# Nanobody mutations against bacterial cell division protein ZapA

Target, ZapA: MPVARVEITINHRKYPVVCDDGQEGRVQELANFVDNRAQQISNAAPGSSDAIVMALTTLMVADELFEQKRQASAKNGDATPTAANDDLTDQAVEAVEYLTRRVAAIADSMEAP

Starting nanobody (VHH): QVQLQESGGGLVQAGGSLRLSCAASGSTSGIGYMGWYRQAPGKEREQVAGINSDGQTNYADSVKGRFTISRDNDTVYLQMNSLKPEDTAVYYCAAWQRSAENYRRYYKYWGQGTQVTVSS

Computed backbone of the complex, before any changes:
Amino acid sequence: MPVARVEITINHRKYPVVCDDGQEGRVQELANFVDNRAQQISNAAPGSSDAIVMALTTLMVADELFEQKRQASAKNGDATPTAANDDLTDQAVEAVEYLTRRVAAIADSMEAP
Amino acid sequence: QVQLQESGGGLVQAGGSLRLSCAASGSTSGIGYMGWYRQAPGKEREQVAGINSDGQTNYADSVKGRFTISRDNDTVYLQMNSLKPEDTAVYYCAAWQRSAENYRRYYKYWGQGTQVTVSS
Repeated sequence: MPVARVEITINHRKYPVVCDDGQEGRVQELANFVDNRAQQISNAAPGSSDAIVMALTTLMVADELFEQKRQASAKNGDATPTAANDDLTDQAVEAVEYLTRRVAAIADSMEAP
Repeated sequence: QVQLQESGGGLVQAGGSLRLSCAASGSTSGIGYMGWYRQAPGKEREQVAGINSDGQTNYADSVKGRFTISRDNDTVYLQMNSLKPEDTAVYYCAAWQRSAENYRRYYKYWGQGTQVTVSS
């Protein structure tokens, strides 16, 4: 079975990944997309653990996916997404809002001399 | 049908700089990821740097801070500063083009390579 091994970097950590031979560039393109978002979150929440940064990154990417699905449905004249998609999107938004409030609380505690 | 042509290699003293260029020609629509790879004698080809079409990049640890990849449409550049003898290798350009028939399948293309030699 022809496979390729690719080392990707997300938020300064390396991950070995296996893919079909010839598809290593697709894997790296996706990794760069994810790493870009992970670095934005890491910069906005300094001191957060790698696990928290990756969880927020996953939620951000999922939110982007669901938004693209809504926009595609609206263009086709179908403005009624499924209920399951609505519930998942609401959970992602709530998680982001929660962690945003936590970042704000951290910033307020850092203002104390 | 994409052809890649590297240029800019050569002999340079340690601590010096070189800039590599790679131009893609032919049917270049759908090229997403482009990158630089290198192969020293007796070693496996390794990734040096890569760049998405919208500018997001990745680098090998051994070159981070010294090399900078950049891109103008379907031409990719590698600015190599603070060169070391360990950077001596044939440098290859690579590009991945999304299939029009199956967007999850990419076609991979290689250039013929350009020699970089760093003397101590």

The site on ZapA centres on a helical stretch from E24 to R37, together with the loop D21 to Q23 and strand residues K14 and D20. The nanobody's CDR1 and CDR2 lie against the helix, CDR3 covers its start and the loop, and framework residues Q47 and D61 reach ZapA's Q28 and K14. Numbering is sequential along each chain and follows no antibody scheme.

All structures and outcomes here are model predictions, and none comes from an experiment. Each step mutates the current lead, initially the starting nanobody, and is compared with it.

## Step 1: Y to V at position 33, Q to L at 56, R to W at 104, K to L at 108

This variant is predicted to bind far worse, and the model cannot place it reliably. In the lead, Y33 rests on ZapA's G25, Q28 and E29, Q56 lies against its N32 and N36, R104 sits by its R26, and K108 pairs with its E24. Losing the ring and the salt bridge may outweigh removing a repulsion between arginines.

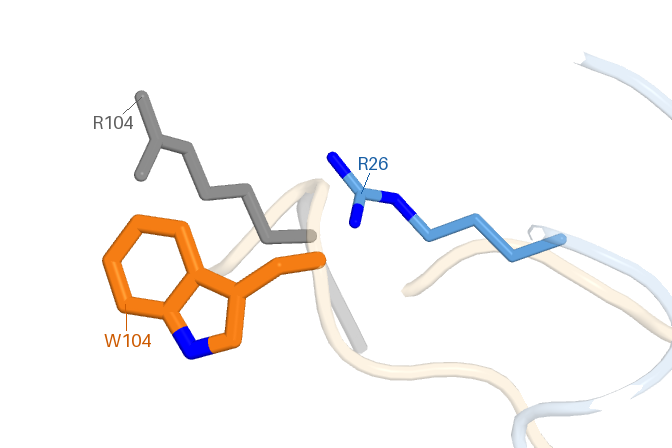
R to W at position 104 near target R26, overlaid on the lead's pose, with the old side chain gray, the new one orange and target residues blue. The close-ups each come from a single predicted structure, whose polar contacts are dashed; the discussion ignores those that don't recur across predictions.

## Step 2: N to L at position 58

Predicted binding is much weaker, with no dependable pose. N58, in CDR2, touches and hydrogen bonds to ZapA's N32. Leucine is similar in size but cannot make that bond, which suggests that this spot needs a polar group.

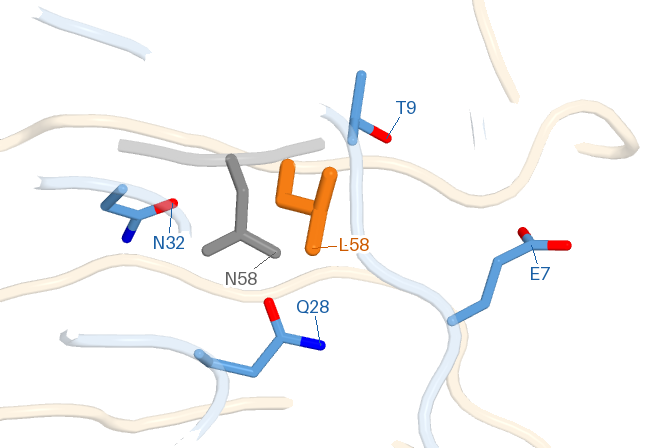
N to L at position 58, with target E7, T9, Q28 and N32.

## Step 3: Y to L at position 33, N to A at 52, R to G at 105, Y to W at 106

The predicted effect is strongly negative, and the pose becomes uncertain. The mutations remove Y33's ring, the amide through which N52 bonds to ZapA's N32 and E29 backbone, and the Y106 hydroxyl available to its E29. R105 only grazed the target. Any of these losses could contribute.

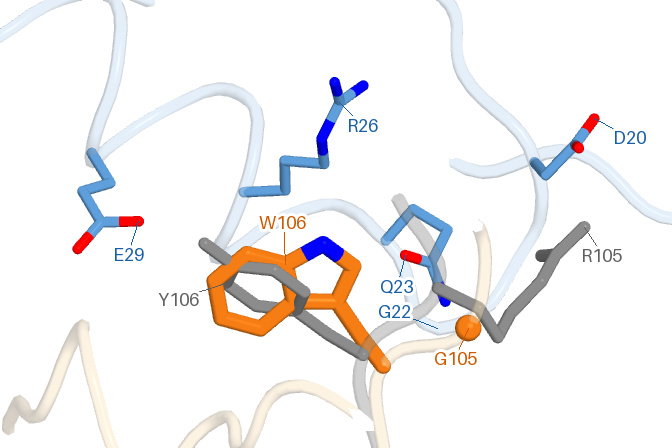
Y to W at position 106 and R to G at 105, overlaid on the lead's pose near target Q23, R26 and E29.

## Step 4: Y to N at position 33, N to Q at 52, R to D at 104, Y to R at 106

By the model, this variant is far less likely to bind, and no clear complex emerges. Aspartate at 104 could complement ZapA's R26, but arginine at 106 brings a new positive charge to the same area. The helix contacts of Y33 and N52 are also at risk, so the cause is unresolved.

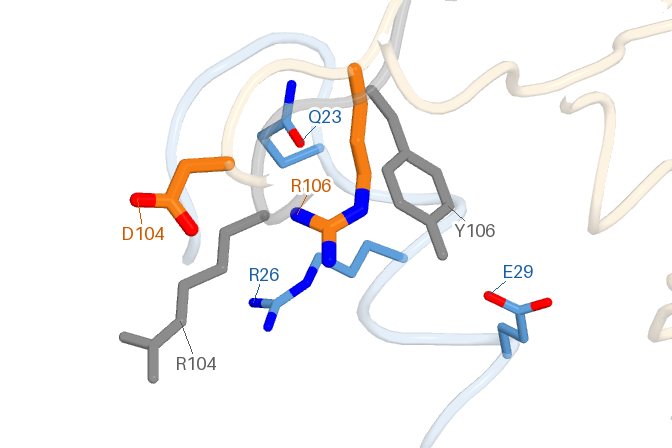
Y to R at position 106 and R to D at 104, overlaid on the lead's pose near target Q23, R26 and E29.

## Step 5: Y to D at position 106

Predicted binding is stronger, and this becomes the current lead. Like the tyrosine, D106 in CDR3 lies against ZapA's R26 and makes a backbone hydrogen bond to its Q23. It adds a salt bridge with R26, apparently worth more than the cost of trading a hydrogen bond to target E29 for a like-charge approach. The nanobody's R104 eases away from R26, although its R98 draws near.

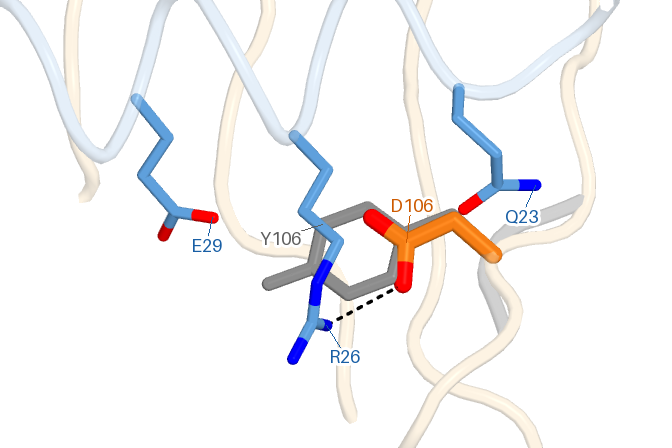
Y to D at position 106, with target Q23, R26 and E29.

## Step 6: G to L at position 32, Y to F at 33, T to N at 57, W to F at 96

The model predicts far worse binding and finds no convincing pose. W96 covers ZapA's E24 and G25 and hydrogen bonds to its G22 backbone, a bond phenylalanine's ring cannot donate. Y33 also loses its hydroxyl, while the lightly touching G32 and T57 grow. These effects cannot be separated.

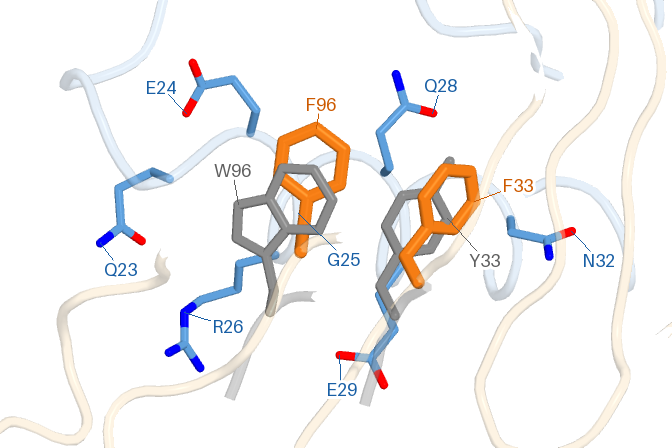
W to F at position 96 and Y to F at 33, with target residues including E24, G25, Q28 and E29.

## Step 7: Q to G at position 56, N to D at 102, R to E at 104, D to Y at 106

Here the predicted effect is negative. Y106 touches ZapA's Q23 and R26 but lacks the aspartate's salt bridge and backbone bond, and the new acids at 102 and 104 find no lasting partner. G56 swaps packing on the helix for a backbone bond to target N32, and R98 loses a salt bridge with target E29. Extra negative charge seems not to compensate when it is unpaired.

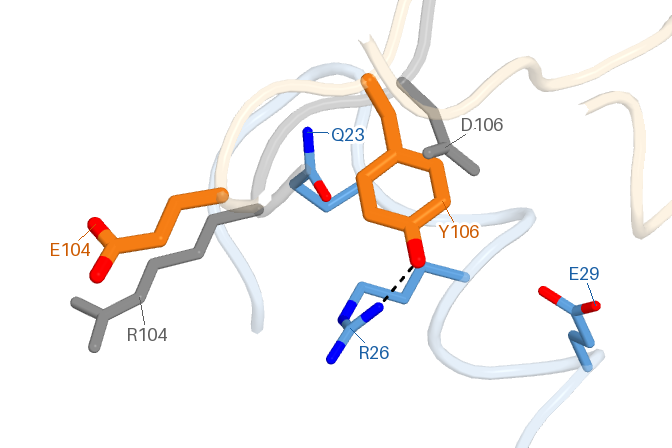
D to Y at position 106 and R to E at 104, with target Q23, R26 and E29.

## Step 8: Y to R at position 33, Y to E at 103, R to A at 105, D to W at 106

Binding is predicted to be much weaker, and the placement is unreliable. Tryptophan cannot replace D106's salt bridge with ZapA's R26, and a flexible arginine may fit the helix less well than Y33. Y103 had a backbone bond to R26 and R105 little contact, leaving their roles unclear.

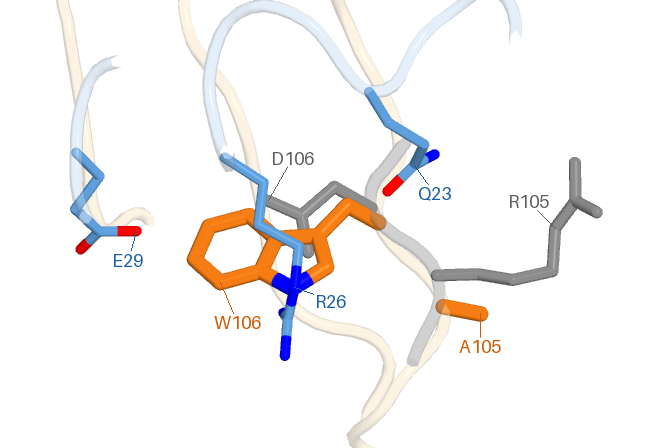
D to W at position 106 and R to A at 105, overlaid on the lead's pose near target Q23, R26 and E29.

## Step 9: G to P at position 50, N to G at 52, R to F at 104, D to Q at 106

The model rates this variant far less likely to bind and settles on no pose. It gives up both N52's side-chain bonds to the helix and D106's charge beside ZapA's R26. Proline may also distort CDR2, whereas R104 had little contact to lose.

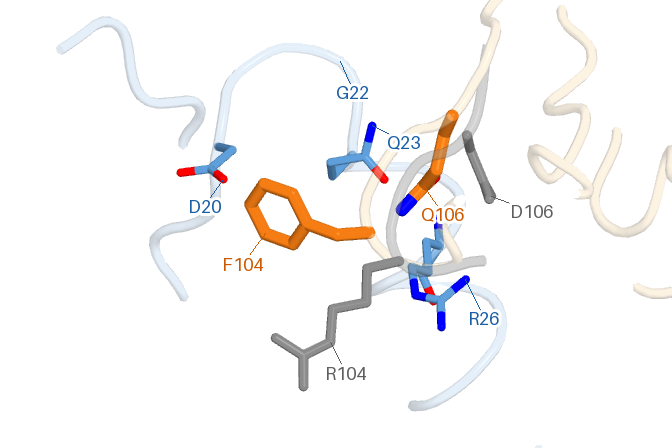
D to Q at position 106 and R to F at 104, overlaid on the lead's pose near target D20, G22, Q23 and R26.

## Step 10: Q to S at position 56, T to A at 57, R to Y at 104, D to Y at 106

This combination is predicted to bind worse. Both tyrosines lie against ZapA's R26, and Y106 regains its bond to target E29, but the salt bridge is gone. The shorter S56 reaches target N32 but not N36, and position 57 stays marginal. The result fits step 5's preference for aspartate at 106.

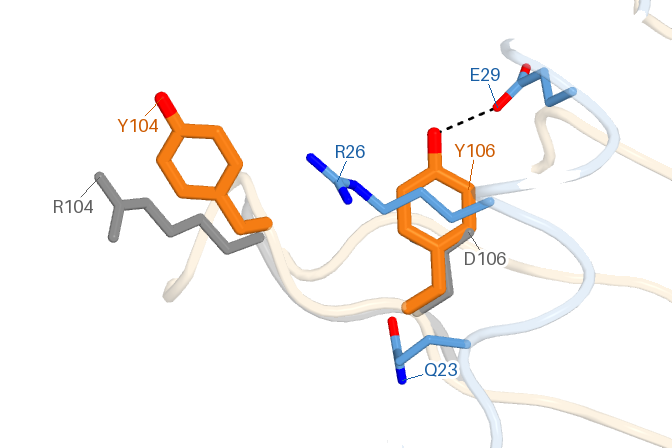
D to Y at position 106 and R to Y at 104, with target Q23, R26 and E29.

## Step 11: R to T at position 98

Predicted binding weakens. R98, in CDR3, sits near ZapA's like-charged R26 but also forms a salt bridge with its E29. Threonine removes both interactions, and N52 loses its bond to target N32, although K108 gains a pairing with target D21. The arginine appears to contribute more than its repulsion costs.

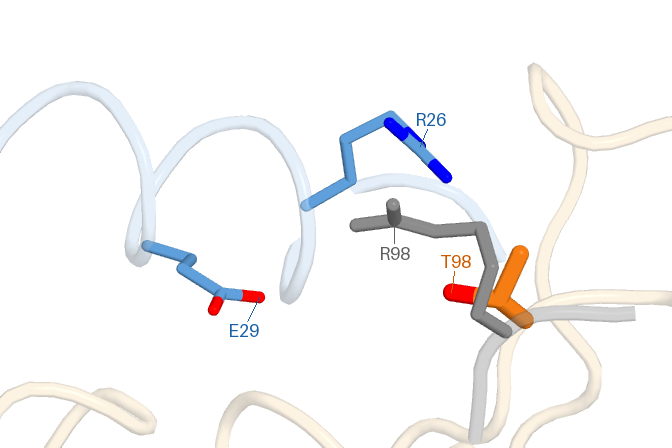
R to T at position 98, with target R26 and E29.

## Step 12: Q to N at position 56, R to G at 104, R to K at 105, K to R at 108

The predicted effect is positive, and all four mutations enter the current lead. K105 forms a salt bridge with ZapA's D20, while R108 pairs with both its D21 and E24, where lysine reached only E24. N56 and N58 add hydrogen bonds to target N36 and Q28, and G104 remains peripheral. Better pairing with the acidic patch plausibly offsets the loss of D106's salt bridge, though no mutation is isolated.

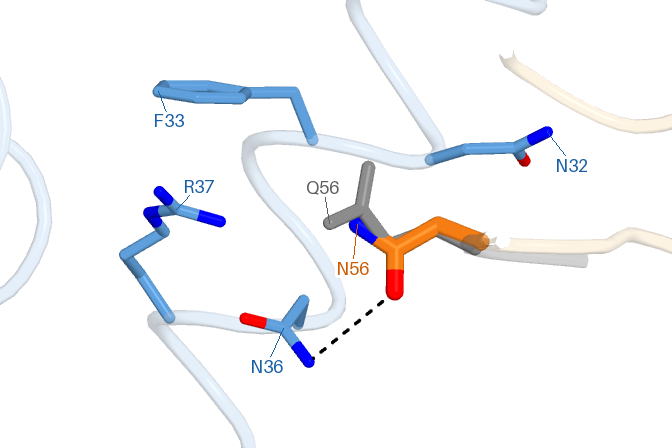
Q to N at position 56, with target N32, F33, N36 and R37.

## Step 13: N to Q at position 56

Predicted binding is essentially unchanged, so the lead keeps N56. Glutamine still lies against ZapA's N32 and N36, but the hydrogen bond to N36 disappears, as does Q47's to target Q28. Those bonds seem to matter little, which points to CDR3 for the previous gain.

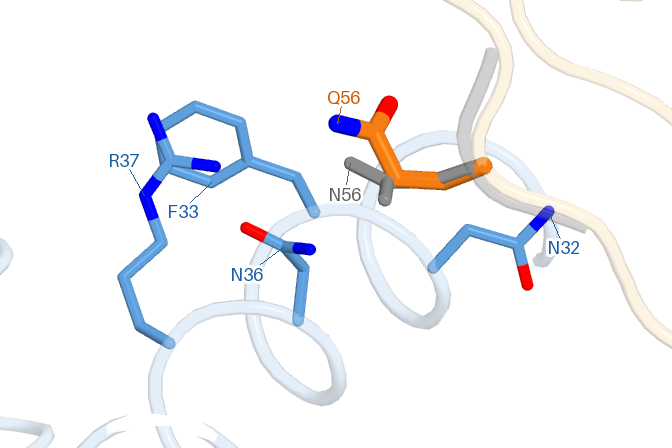
N to Q at position 56, with target N32, F33, N36 and R37.

## Step 14: Y to W at position 33

The nanobody is predicted to bind far worse, without a trustworthy pose. Y33, in CDR1, lies over ZapA's G25, between its Q28 and E29. Glycine lets a ring come close to the helix, and tryptophan's larger shape may not fit there. Aromatic character alone appears insufficient.

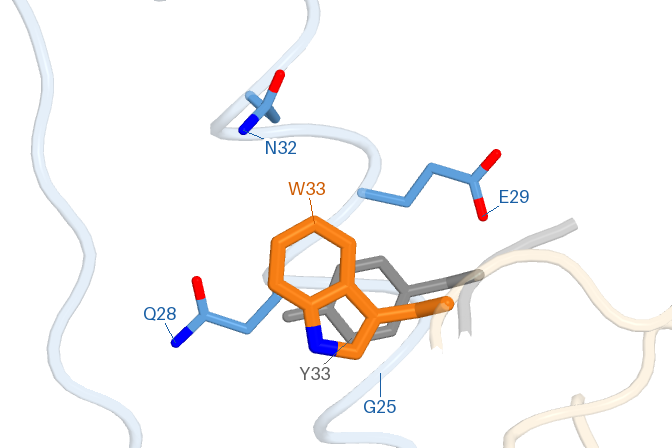
Y to W at position 33, with target G25, Q28, E29 and N32.

## Step 15: N to L at position 56, Y to D at 103, G to R at 104, K to R at 105

By the model, this variant is more likely to bind, and it becomes the current lead. L56 packs against ZapA's N32 and N36 without a hydrogen bond. Positions 103 and 104, previously making little contact, now both form backbone bonds to target R26, and D106 recovers its salt bridge. R105 keeps the pairing with target D20 and also lies against Q23. A better-seated CDR3 may explain the gain, but credit cannot go to one mutation.

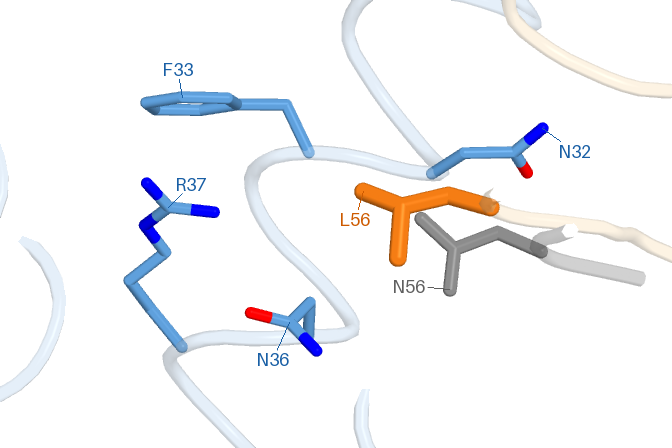
N to L at position 56, with target N32, F33, N36 and R37.

## Step 16: L to I at position 56, T to L at 57, D to L at 103, D to E at 106

Predicted binding falls sharply. I56 preserves the helix contacts, but neither new leucine steadily touches ZapA, and position 103 loses its bond to target R26. E106 keeps the negative charge yet loses its R26 salt bridge and Q23 backbone bond, while R105 parts from target D20. Side-chain length at 106 may therefore matter as well as charge.

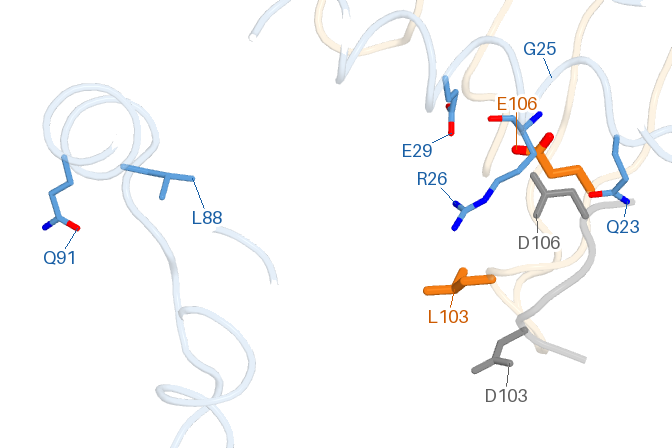
D to E at position 106 and D to L at 103, with target residues including Q23, R26 and E29.

## Step 17: Y to N at position 33, N to Q at 52, N to R at 58, R to G at 98

The predicted effect is heavily negative, with no credible pose. Y33's ring goes, and longer side chains replace the two asparagines that bond to ZapA's Q28, E29 and N32. R98 is removed too. Other single mutations at 33, 58 and 98 each lowered predicted binding, so several causes are plausible.

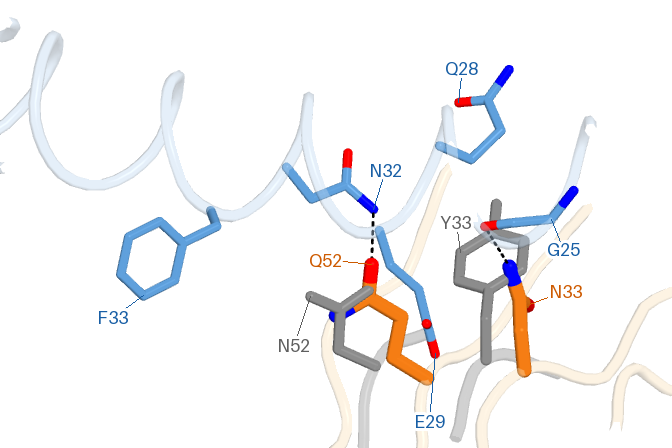
N to Q at position 52 and Y to N at 33, with target G25, Q28, E29, N32 and F33.

## Step 18: L to S at position 56, T to A at 57, R to Y at 104, R to K at 108

The model expects worse binding. S56 no longer reaches ZapA's N36, Y104 lacks the backbone bond to its R26, and K108 pairs with its E24 but lets go of D21 and G22. Position 57 still only brushes the helix. Several small losses probably add up.

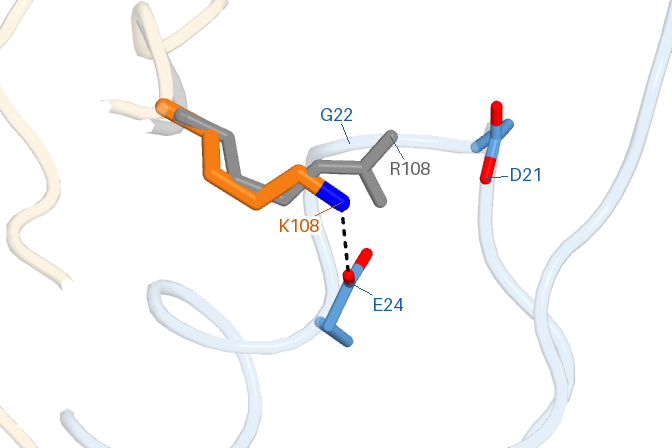
R to K at position 108, with target D21, G22 and E24.

## The final design

The best design overall comes from step 15 and is predicted to bind far better than the start, with a confidently modelled interface. Its net mutations are Q to L at position 56, Y to D at 103, Y to D at 106 and K to R at 108.

Final nanobody: QVQLQESGGGLVQAGGSLRLSCAASGSTSGIGYMGWYRQAPGKEREQVAGINSDGLTNYADSVKGRFTISRDNDTVYLQMNSLKPEDTAVYYCAAWQRSAENDRRDYRYWGQGTQVTVSS

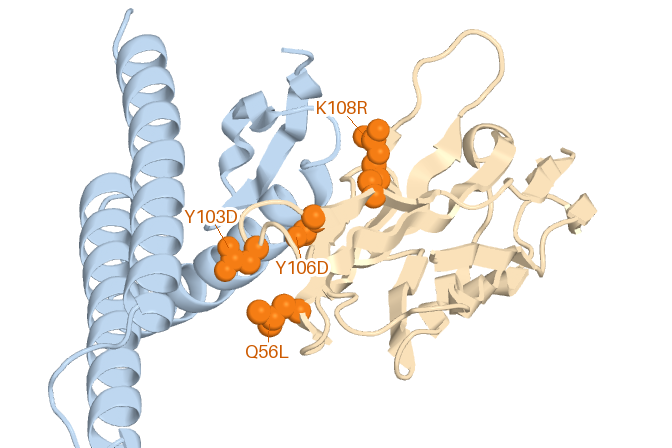
The whole final complex, with ZapA pale blue, the nanobody pale orange and the side chains that differ from the start as orange spheres.

## What ZapA wants from a binder

Along the helix, the predictions favor tyrosine at nanobody position 33 and short amides at 52 and 58, with W96 covering the helix's start. The evidence is most direct for 33 and 58, since 52 and 96 change only in combinations. Position 56 is more tolerant, with asparagine, glutamine and leucine all reaching ZapA's N32 and N36.

In CDR3, they favor charges matched to particular partners: aspartate at 106 for ZapA's R26, a basic residue at 105 for its D20, and arginine at 108 for its D21 and E24. R98 is worth keeping despite its closeness to R26, and D103 and R104 accompany the best backbone fit to that residue.

The predictions argue against replacing Y33, putting leucine at 58, or exchanging D106 for an aromatic residue. With less certainty, they also disfavor lengthening D106 to glutamate and shortening position 56 until it misses ZapA's N36.